Our target was an aminotransferase class I/II-fold pyridoxal phosphate-dependent enzyme from Pseudomonadota, or possibly just one domain of it. The site was a patch of short helical stretches and neighboring loops, with a mix of aromatic, aliphatic and charged side chains.

Here is the target sequence: MGICGSVIDEAIAAQVLEQRDRLLSDTHARIGQRLKTMREWIAGEPLVDWVEPTGGVVCLPHLSGLVGRDMTRFHQRLLADHGTYVGPGHWFDMPAQFVRIGFDWPTAAELQQGLAGISAAMRVELAAS

And here is the 63-residue minibinder we started from: MFYRIRKRRGDRRNIFFFDAPSVDDFLDDMGIRPDEIERDGNTIRIRYRDDDGDLATLEFERR

Predicted complex (target, then binder):
Amino acid sequence: MGICGSVIDEAIAAQVLEQRDRLLSDTHARIGQRLKTMREWIAGEPLVDWVEPTGGVVCLPHLSGLVGRDMTRFHQRLLADHGTYVGPGHWFDMPAQFVRIGFDWPTAAELQQGLAGISAAMRVELAAS
Amino acid sequence: MFYRIRKRRGDRRNIFFFDAPSVDDFLDDMGIRPDEIERDGNTIRIRYRDDDGDLATLEFERR
């Protein structure tokens, strides 16, 4: 055990504690921006609707455009073609067209890329017979 | 309890929006048949061949 490393670790910990209130405020602002991204996606994507979450970092969009479609194939293509995965509805006792999205989990760029991938994969699914 | 999922295929990083509730359920849903399963503490690593024939690794980290 390095005594020098222990002193540095304590100084870093004290610095983090002094910045705690700033970190909490920044987290709240980030979550607000992520929710704004989700709202913009829902507004621009006619194949999806939702009950907007009142808080938290998770939402349950409804892929209404895919009612009657093979959701297993949709999820498999989404991962294979777009590297993206969202929670399938059957894991939380919802119809298969509901998905669970944790919108603070990815980076801001990953969130935008993932949502675009979902939109693209929905259109591929609709074009398939 | 949930597992955090990461997938590696070359230099590409997959985007997962949530933690999986079960390793087996995720693999079943995705139709993934593991070639290798490795456990290291709270981490489970699955190696498999994807649809393109490329080697991929899934890491499930217990939360």
């Amino acid at each position: 055990m390095g005594i020098c490393g222990s002193v540095i670790d304590e100084a870093i910990a004290a610095q983090v504690l002094e910045q705690r209130d700033r970190l909490l405020s920044d987290t709240h602002a980030r979550i607000g921006q992520r929710l704004k991204t989700m709202r913009e996606w829902i507004a621009g994507e006619p194949l999806v609707d939702w009950v907007e979450p009142t808080g938290g970092v998770v939402c349950l969009p409804h892929l209404s455009g895919l009612v009657g479609r093979d959701m297993t194939r949709f999820h498999q293509r989404l991962l294979a073609d777009h590297g993206t995965y969202v929670g399938p509805g059957h894991w939380f006792d919802m119809p298969a067209q509901f998905v669970r999205i944790g919108f603070d989990w990815p980076t801001a760029a990953e969130l935008q890329q993932g949502l675009a991938g979902i939109s693209a994969a929905m259109r591929v699914e609709l074009a398939a017979s | 309890m949930f597992y955090r999922i990461r997938k590696r295929r070359g230099d590409r990083r997959n985007i997962f929006f949530f933690d999986a509730p079960s390793v087996d359920d995720f693999l079943d849903d995705m139709g993934i048949r593991p070639d290798e399963i490795e456990r290291d503490g709270n981490t489970i690593r699955i190696r498999y061949r994807d649809d393109d024939g490329d080697l991929a690794t899934l890491e499930f980290e217990r939360r």

Every structure and binding effect you will meet was computed, not measured, and the predictions may be mistaken.

In the starting model, the binder's first helix lay against the target's H75, Q76, L79, Y85, H90 and W91. The loop leading into that helix reached the target's Y85, V86, W91 and W105, while the binder's first strand touched L79 and W105. A script chose the mutations, always applying them to the best design so far, which I'll call the baseline. Mutations always refer to binder residues.

We began with the I15->V, F26->Y mutant. The predicted verdict: an impaired binder. In the baseline, loop residue I15 had only grazed the target's G83 and T84, and helix residue F26 had rested on the target's Y85. The mutant could not be placed with confidence, so I can't tell you whether the shorter side chain or the added hydroxyl was responsible.

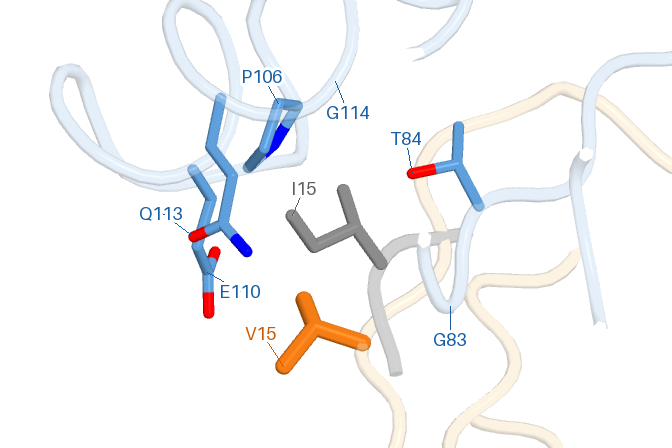
I15->V near target residues G83, T84 and E110, with the old side chain in gray, the new one in orange and the target's residues in blue. Throughout, dashed lines are the polar contacts of just the one model drawn; a bond that most other predictions lack is treated as absent in the text.

With D19->P and D29->W applied, contact with the target was expected to weaken. Loop residue D19 had leaned on the target's W105, and helix residue D29 had hydrogen-bonded to the target's H90 and W91. Proline restricts a backbone and tryptophan needs a lot of room, so either might have interfered, but there was no reliable pose to check.

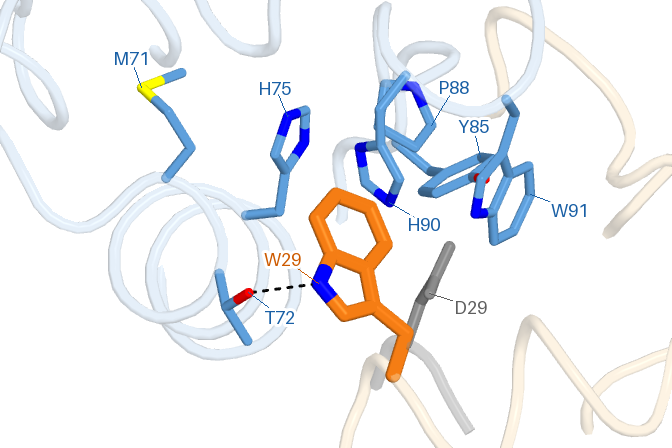
D29->W among target residues H75, P88, H90 and W91.

Predicted engagement of the target by the K7->V, N14->S mutant stayed about the same. On the first strand, valine met the target's L79 just as lysine had, suggesting that a little hydrocarbon was enough there. In the loop, N14 had no stable partner, and serine merely brushed the target's G83 and E110. The binder's F18 also picked up the target's R100, but we kept the baseline.

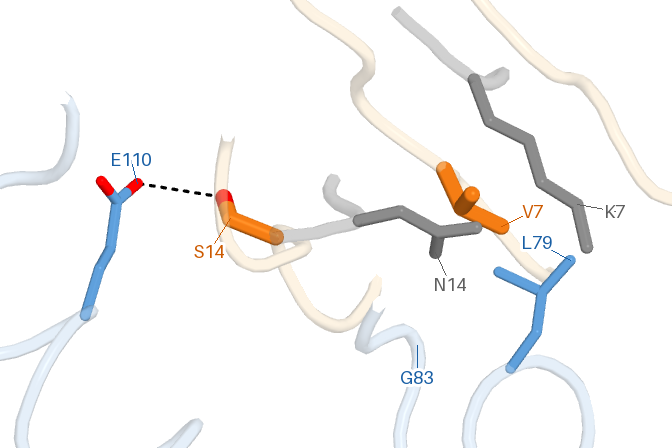
K7->V and N14->S with target residues L79, G83 and E110.

The computed effect of D19->M with M30->H was detrimental. D19 had touched the target's W105, while M30, on the helix, had nestled among the target's H75, Q76, L79 and Y85. A polar imidazole may suit that spot less well than flexible, greasy methionine. With two mutations and no trustworthy pose, though, that remained a guess.

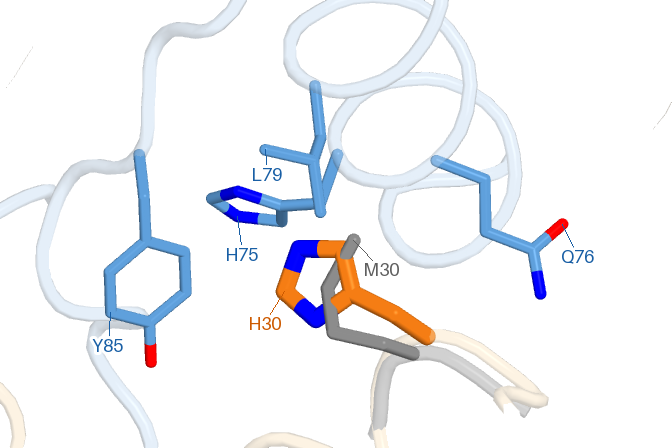
M30->H beside target residues H75, Q76, L79 and Y85.

The D29->F mutant was predicted to bind about as well as the baseline. Phenylalanine cannot make the side-chain hydrogen bonds that aspartate had offered the target's H90 and W91. The mutant's placement was uncertain, so we couldn't see what the ring did instead, and the starting design stayed.

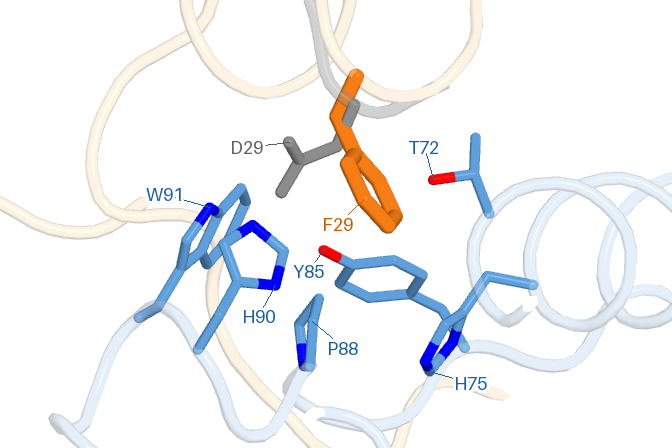
D29->F with target residues T72, H75, P88, H90 and W91.

Following F18->G and D19->E, the modelled complex showed improved binding. Both positions were in the loop. F18 had packed against the target's Y85 and V86, whereas glycine only skimmed Y85 and W105. Residue 19 traded its contact with the target's W105 for a salt bridge to R100.

Other parts of the binder shifted too: R6 paired with the target's E110, F16 met T84, F17 met W105, and D29 stopped packing on W91. Perhaps glycine let the loop settle differently while the longer acid reached the arginine, but neither was tested alone. This pair became the baseline.

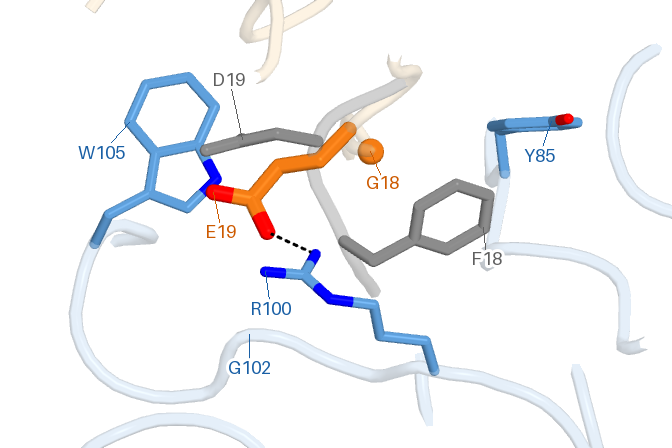
F18->G and D19->E with target residues Y85, R100, G102 and W105, the old binder laid onto the new pose.

Next came the R4->H, R6->H mutant, and its computed verdict was an impaired binder. Both strand arginines had lain against the target's W105. H4 still did, but H6 lost that contact and the salt bridge to the target's E110, plausibly because histidine is shorter and mostly uncharged. The binder's K7 also lost a hydrogen bond to the backbone of the target's L79, and a new contact between F16 and the target's Y85 did not make up the difference.

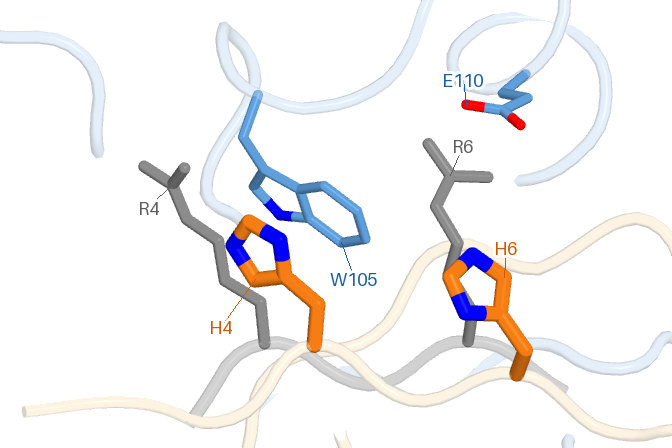
R4->H and R6->H with target residues W105 and E110.

When F17->H and Y48->I were applied, the prediction was for weaker binding. Loop residue F17 had covered the target's W105 and P106, a nonpolar surface that may have suited histidine poorly. Y48, on the third strand, had hardly reached the target's L79, though it could have mattered to the binder's own fold. No dependable pose emerged to separate these ideas.

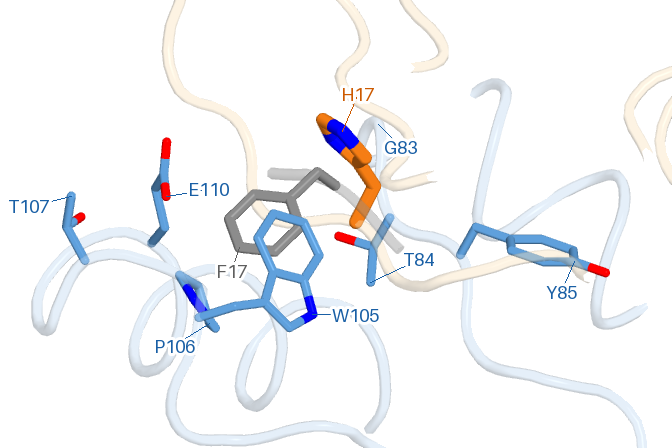
F17->H near target residues Y85, W105 and P106.

Modelled engagement by the F2->K, E19->F mutant waned. F2, near the binder's N-terminus, had been at the fringe of the target's R100, and E19 had formed the salt bridge to it. The mutations removed that acid and put a positive charge nearby. That looked like a poor match for an arginine, although the pose was too uncertain to confirm it.

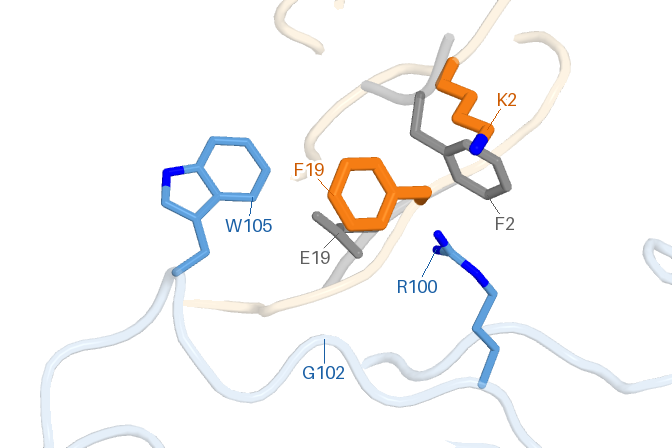
E19->F and F2->K with target residues R100, G102 and W105.

The predicted effect of I15->V by itself was neutral. Isoleucine had by now been packing on the target's G83; valine touched Q113 instead, and the binder's D29 regained its packing against the target's W91. Either branched side chain seemed acceptable in this loop position, and I15 stayed.

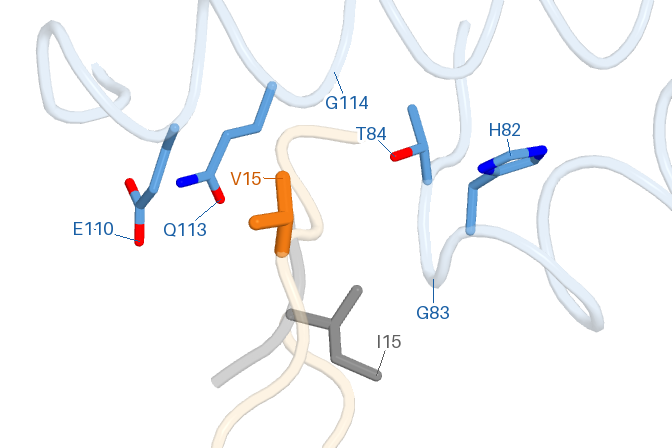
I15->V among target residues G83, T84, E110 and Q113.

The D29->F mutant, now made on the baseline with G18 and E19, was expected to bind more tightly. Aspartate had hydrogen-bonded to the target's H90 and W91. Phenylalanine packed against both, spread onto T72, H75 and P88, and made a backbone hydrogen bond to Q76. A broad nonpolar face presumably suited this ring-lined hollow. The binder's E19 added a backbone hydrogen bond to the target's Y85, while R6 lost its salt bridge to E110.

Notice that the same mutation had been neutral earlier, so its value apparently depended on the altered loop. We carried F29 forward.

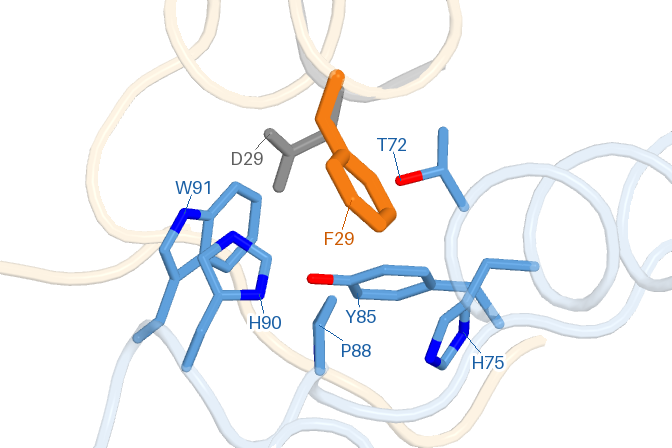
D29->F with target residues T72, H75, P88, H90 and W91.

After R4->M and F29->N, the complex showed impaired binding in the calculation. Methionine kept the strand's contact with the target's W105. Asparagine kept the backbone bond to Q76 and the contact with W91, but let go of T72, H75, P88 and H90. The binder's E19 also lost its backbone bond to the target's Y85. The emptier hollow was my likelier suspect, though the mutations were not separated.

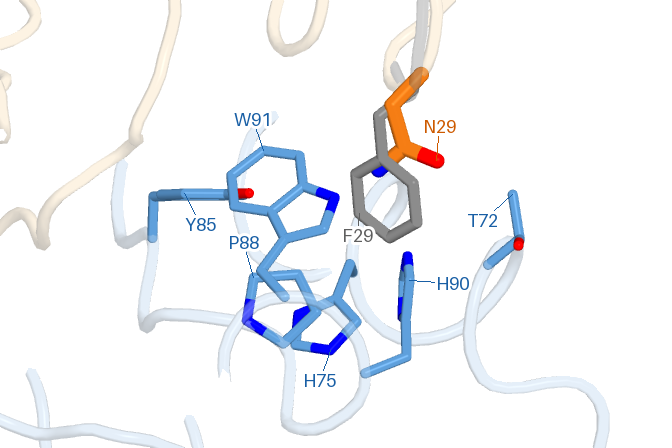
F29->N with target residues T72, H75, P88, H90 and W91.

For the R4->Y mutant, the predicted verdict was an equivalent binder. Tyrosine lay on the target's W105 as arginine had, and both can present a flat face to an indole. Meanwhile the binder's F17 left the target's W105, touched I118 and made a backbone-to-backbone bond with Y85, and F16 came off the target's T84. These exchanges appeared to balance, and R4 stayed.

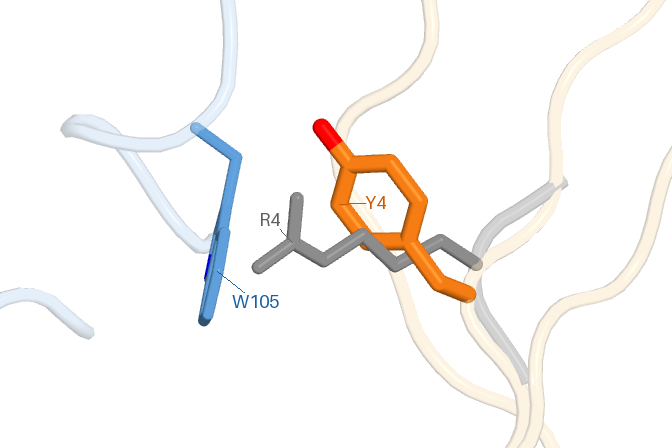
R4->Y against target residue W105.

With F17->L applied, binding was expected to remain much as it was. Phenylalanine had sat on the target's W105 and P106. Leucine tucked in among V86, I101, P106 and L111, and its backbone hydrogen-bonded to those of Y85 and G102. The binder's I15 also paired with the backbone of the target's Y85 and touched G114, D25 met W91, and F16 lost T84. It looked like a snugger fit, and the contacts did not explain why no gain followed. The baseline was unchanged.

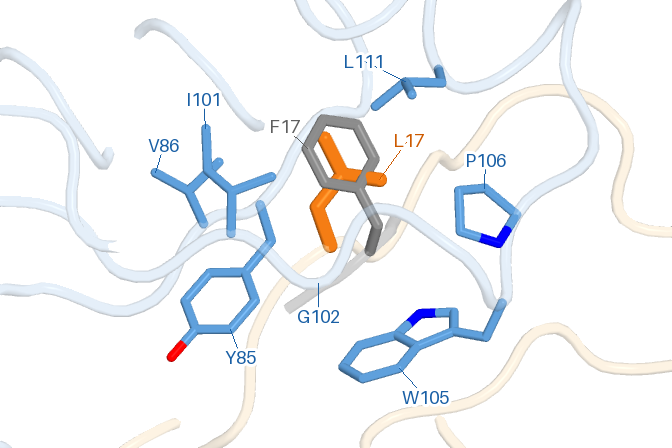
F17->L among target residues Y85, V86, I101, G102 and P106.

Computed engagement by the E19->T, P21->M mutant fell off. Threonine preserved the backbone bond to the target's Y85, but offered R100 only a hydrogen bond in place of a salt bridge. P21 had packed on the target's W91, whereas methionine just grazed W91 and F92, and the binder's A20 lost W91 as well. Losing either the charge or proline's hold on the loop's shape could have been costly.

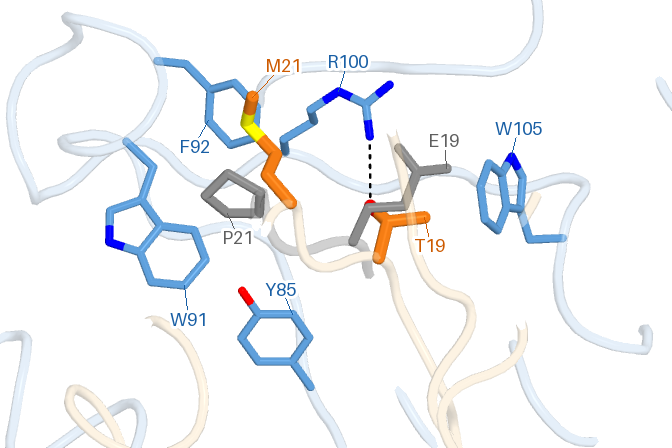
E19->T and P21->M with target residues Y85, W91, F92 and R100.

The modelled effect of N14->Q was neutral. Asparagine had been just within reach of the target's H82 and G83. The longer glutamine settled on G83, and the binder's R6 recovered its salt bridge to the target's E110. Neither seemed to count for much, so we kept N14.

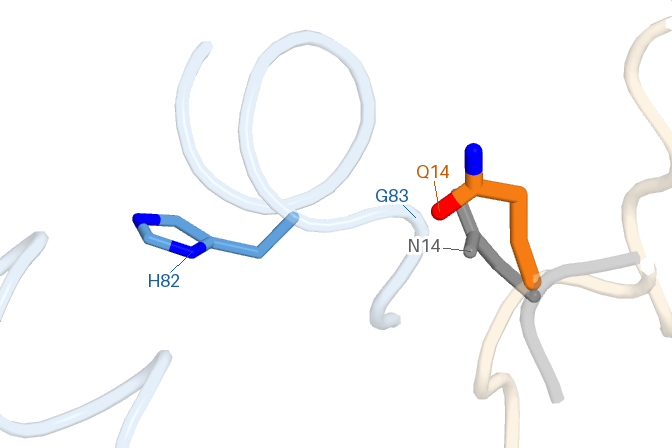
N14->Q near target residues H82 and G83.

The F29->K, M30->F mutant was predicted to bind much like the baseline. Lysine gave up the target's H75 and H90, but held P88, W91 and the backbone bond to Q76, and hydrogen-bonded to T72. F30 met the same target residues as methionine had: H75, Q76, L79 and Y85. Lysine's long hydrocarbon stem may have partly replaced the ring, or F30 may have compensated. We stayed with F29 and M30.

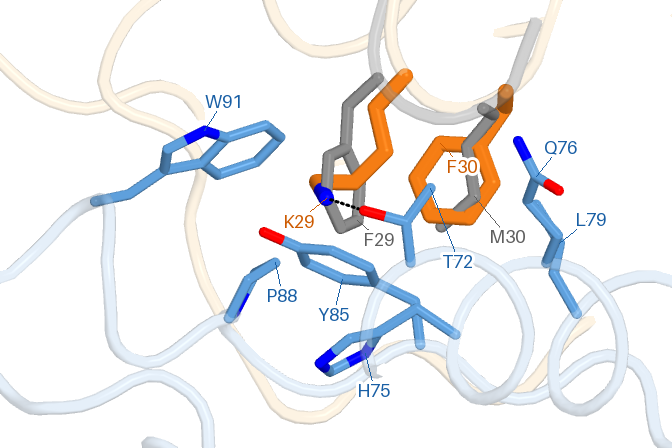
F29->K and M30->F with target residues T72, H75, Q76, L79, Y85 and W91.

Following F16->M and F17->L, the complex showed greatly improved predicted binding. F16 had rested on the target's T84, and methionine lay against Y85 instead. Leucine again left W105 for V86, I101 and P106, with backbone bonds to Y85 and G102. The binder's I15 paired with the backbone of the target's Y85 and touched G114, while R13 formed a salt bridge to E110.

Remember that F17->L alone had been neutral, so adding M16 made the difference here. Its flexibility may have let the loop seat properly, but we never saw it without L17. This became the baseline.

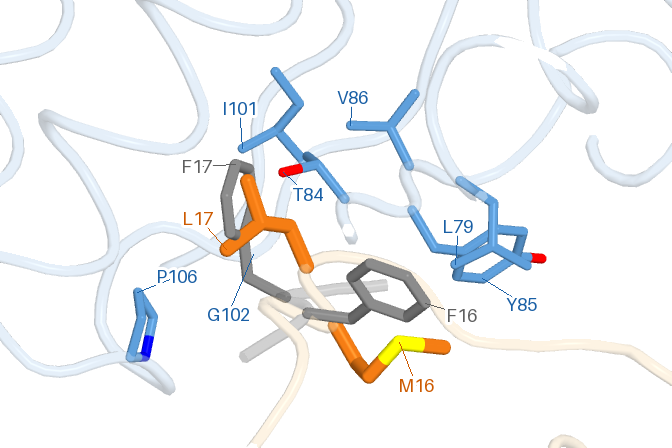
F16->M and F17->L with target residues T84, Y85, V86, I101, G102 and P106.

That mutant was the best design overall, with a confidently modelled interface and far better predicted binding than the start. It carried F16->M, F17->L, F18->G, D19->E and D29->F.

Here is its sequence: MFYRIRKRRGDRRNIMLGEAPSVDDFLDFMGIRPDEIERDGNTIRIRYRDDDGDLATLEFERR

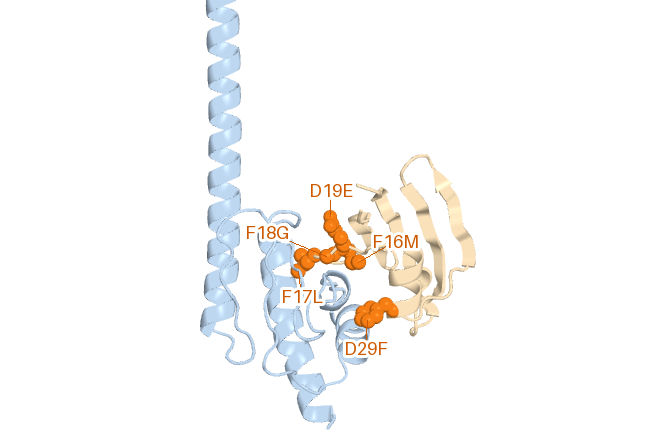
The whole final complex, with the target in pale blue, the binder in pale orange and the side chains that differ from the start as orange spheres.

So what does this target want? The predictions favored a binder loop, positions 15 to 19, that hydrogen-bonded through its backbone to the target's G83, Y85 and G102. They favored flexible methionine at 16 together with leucine at 17, which reached the target's V86, I101 and P106, and glycine at 18 together with glutamate at 19, facing R100. On the helix, they favored a large side chain at 29, with phenylalanine the best supported, and nonpolar ones at 26 and 30 against the target's Y85. Binder positions 4, 7, 14 and 15 tolerated some variety.

The predictions went against mutants that removed the acid at 19, replaced P21 beside the target's W91, put asparagine or tryptophan at 29 or tyrosine at 26, or placed histidine at 6, 17 or 30. All of those came from paired mutations, so treat them as cautions. And judge each side chain in context, because two mutations in the best design had looked neutral when first tried alone.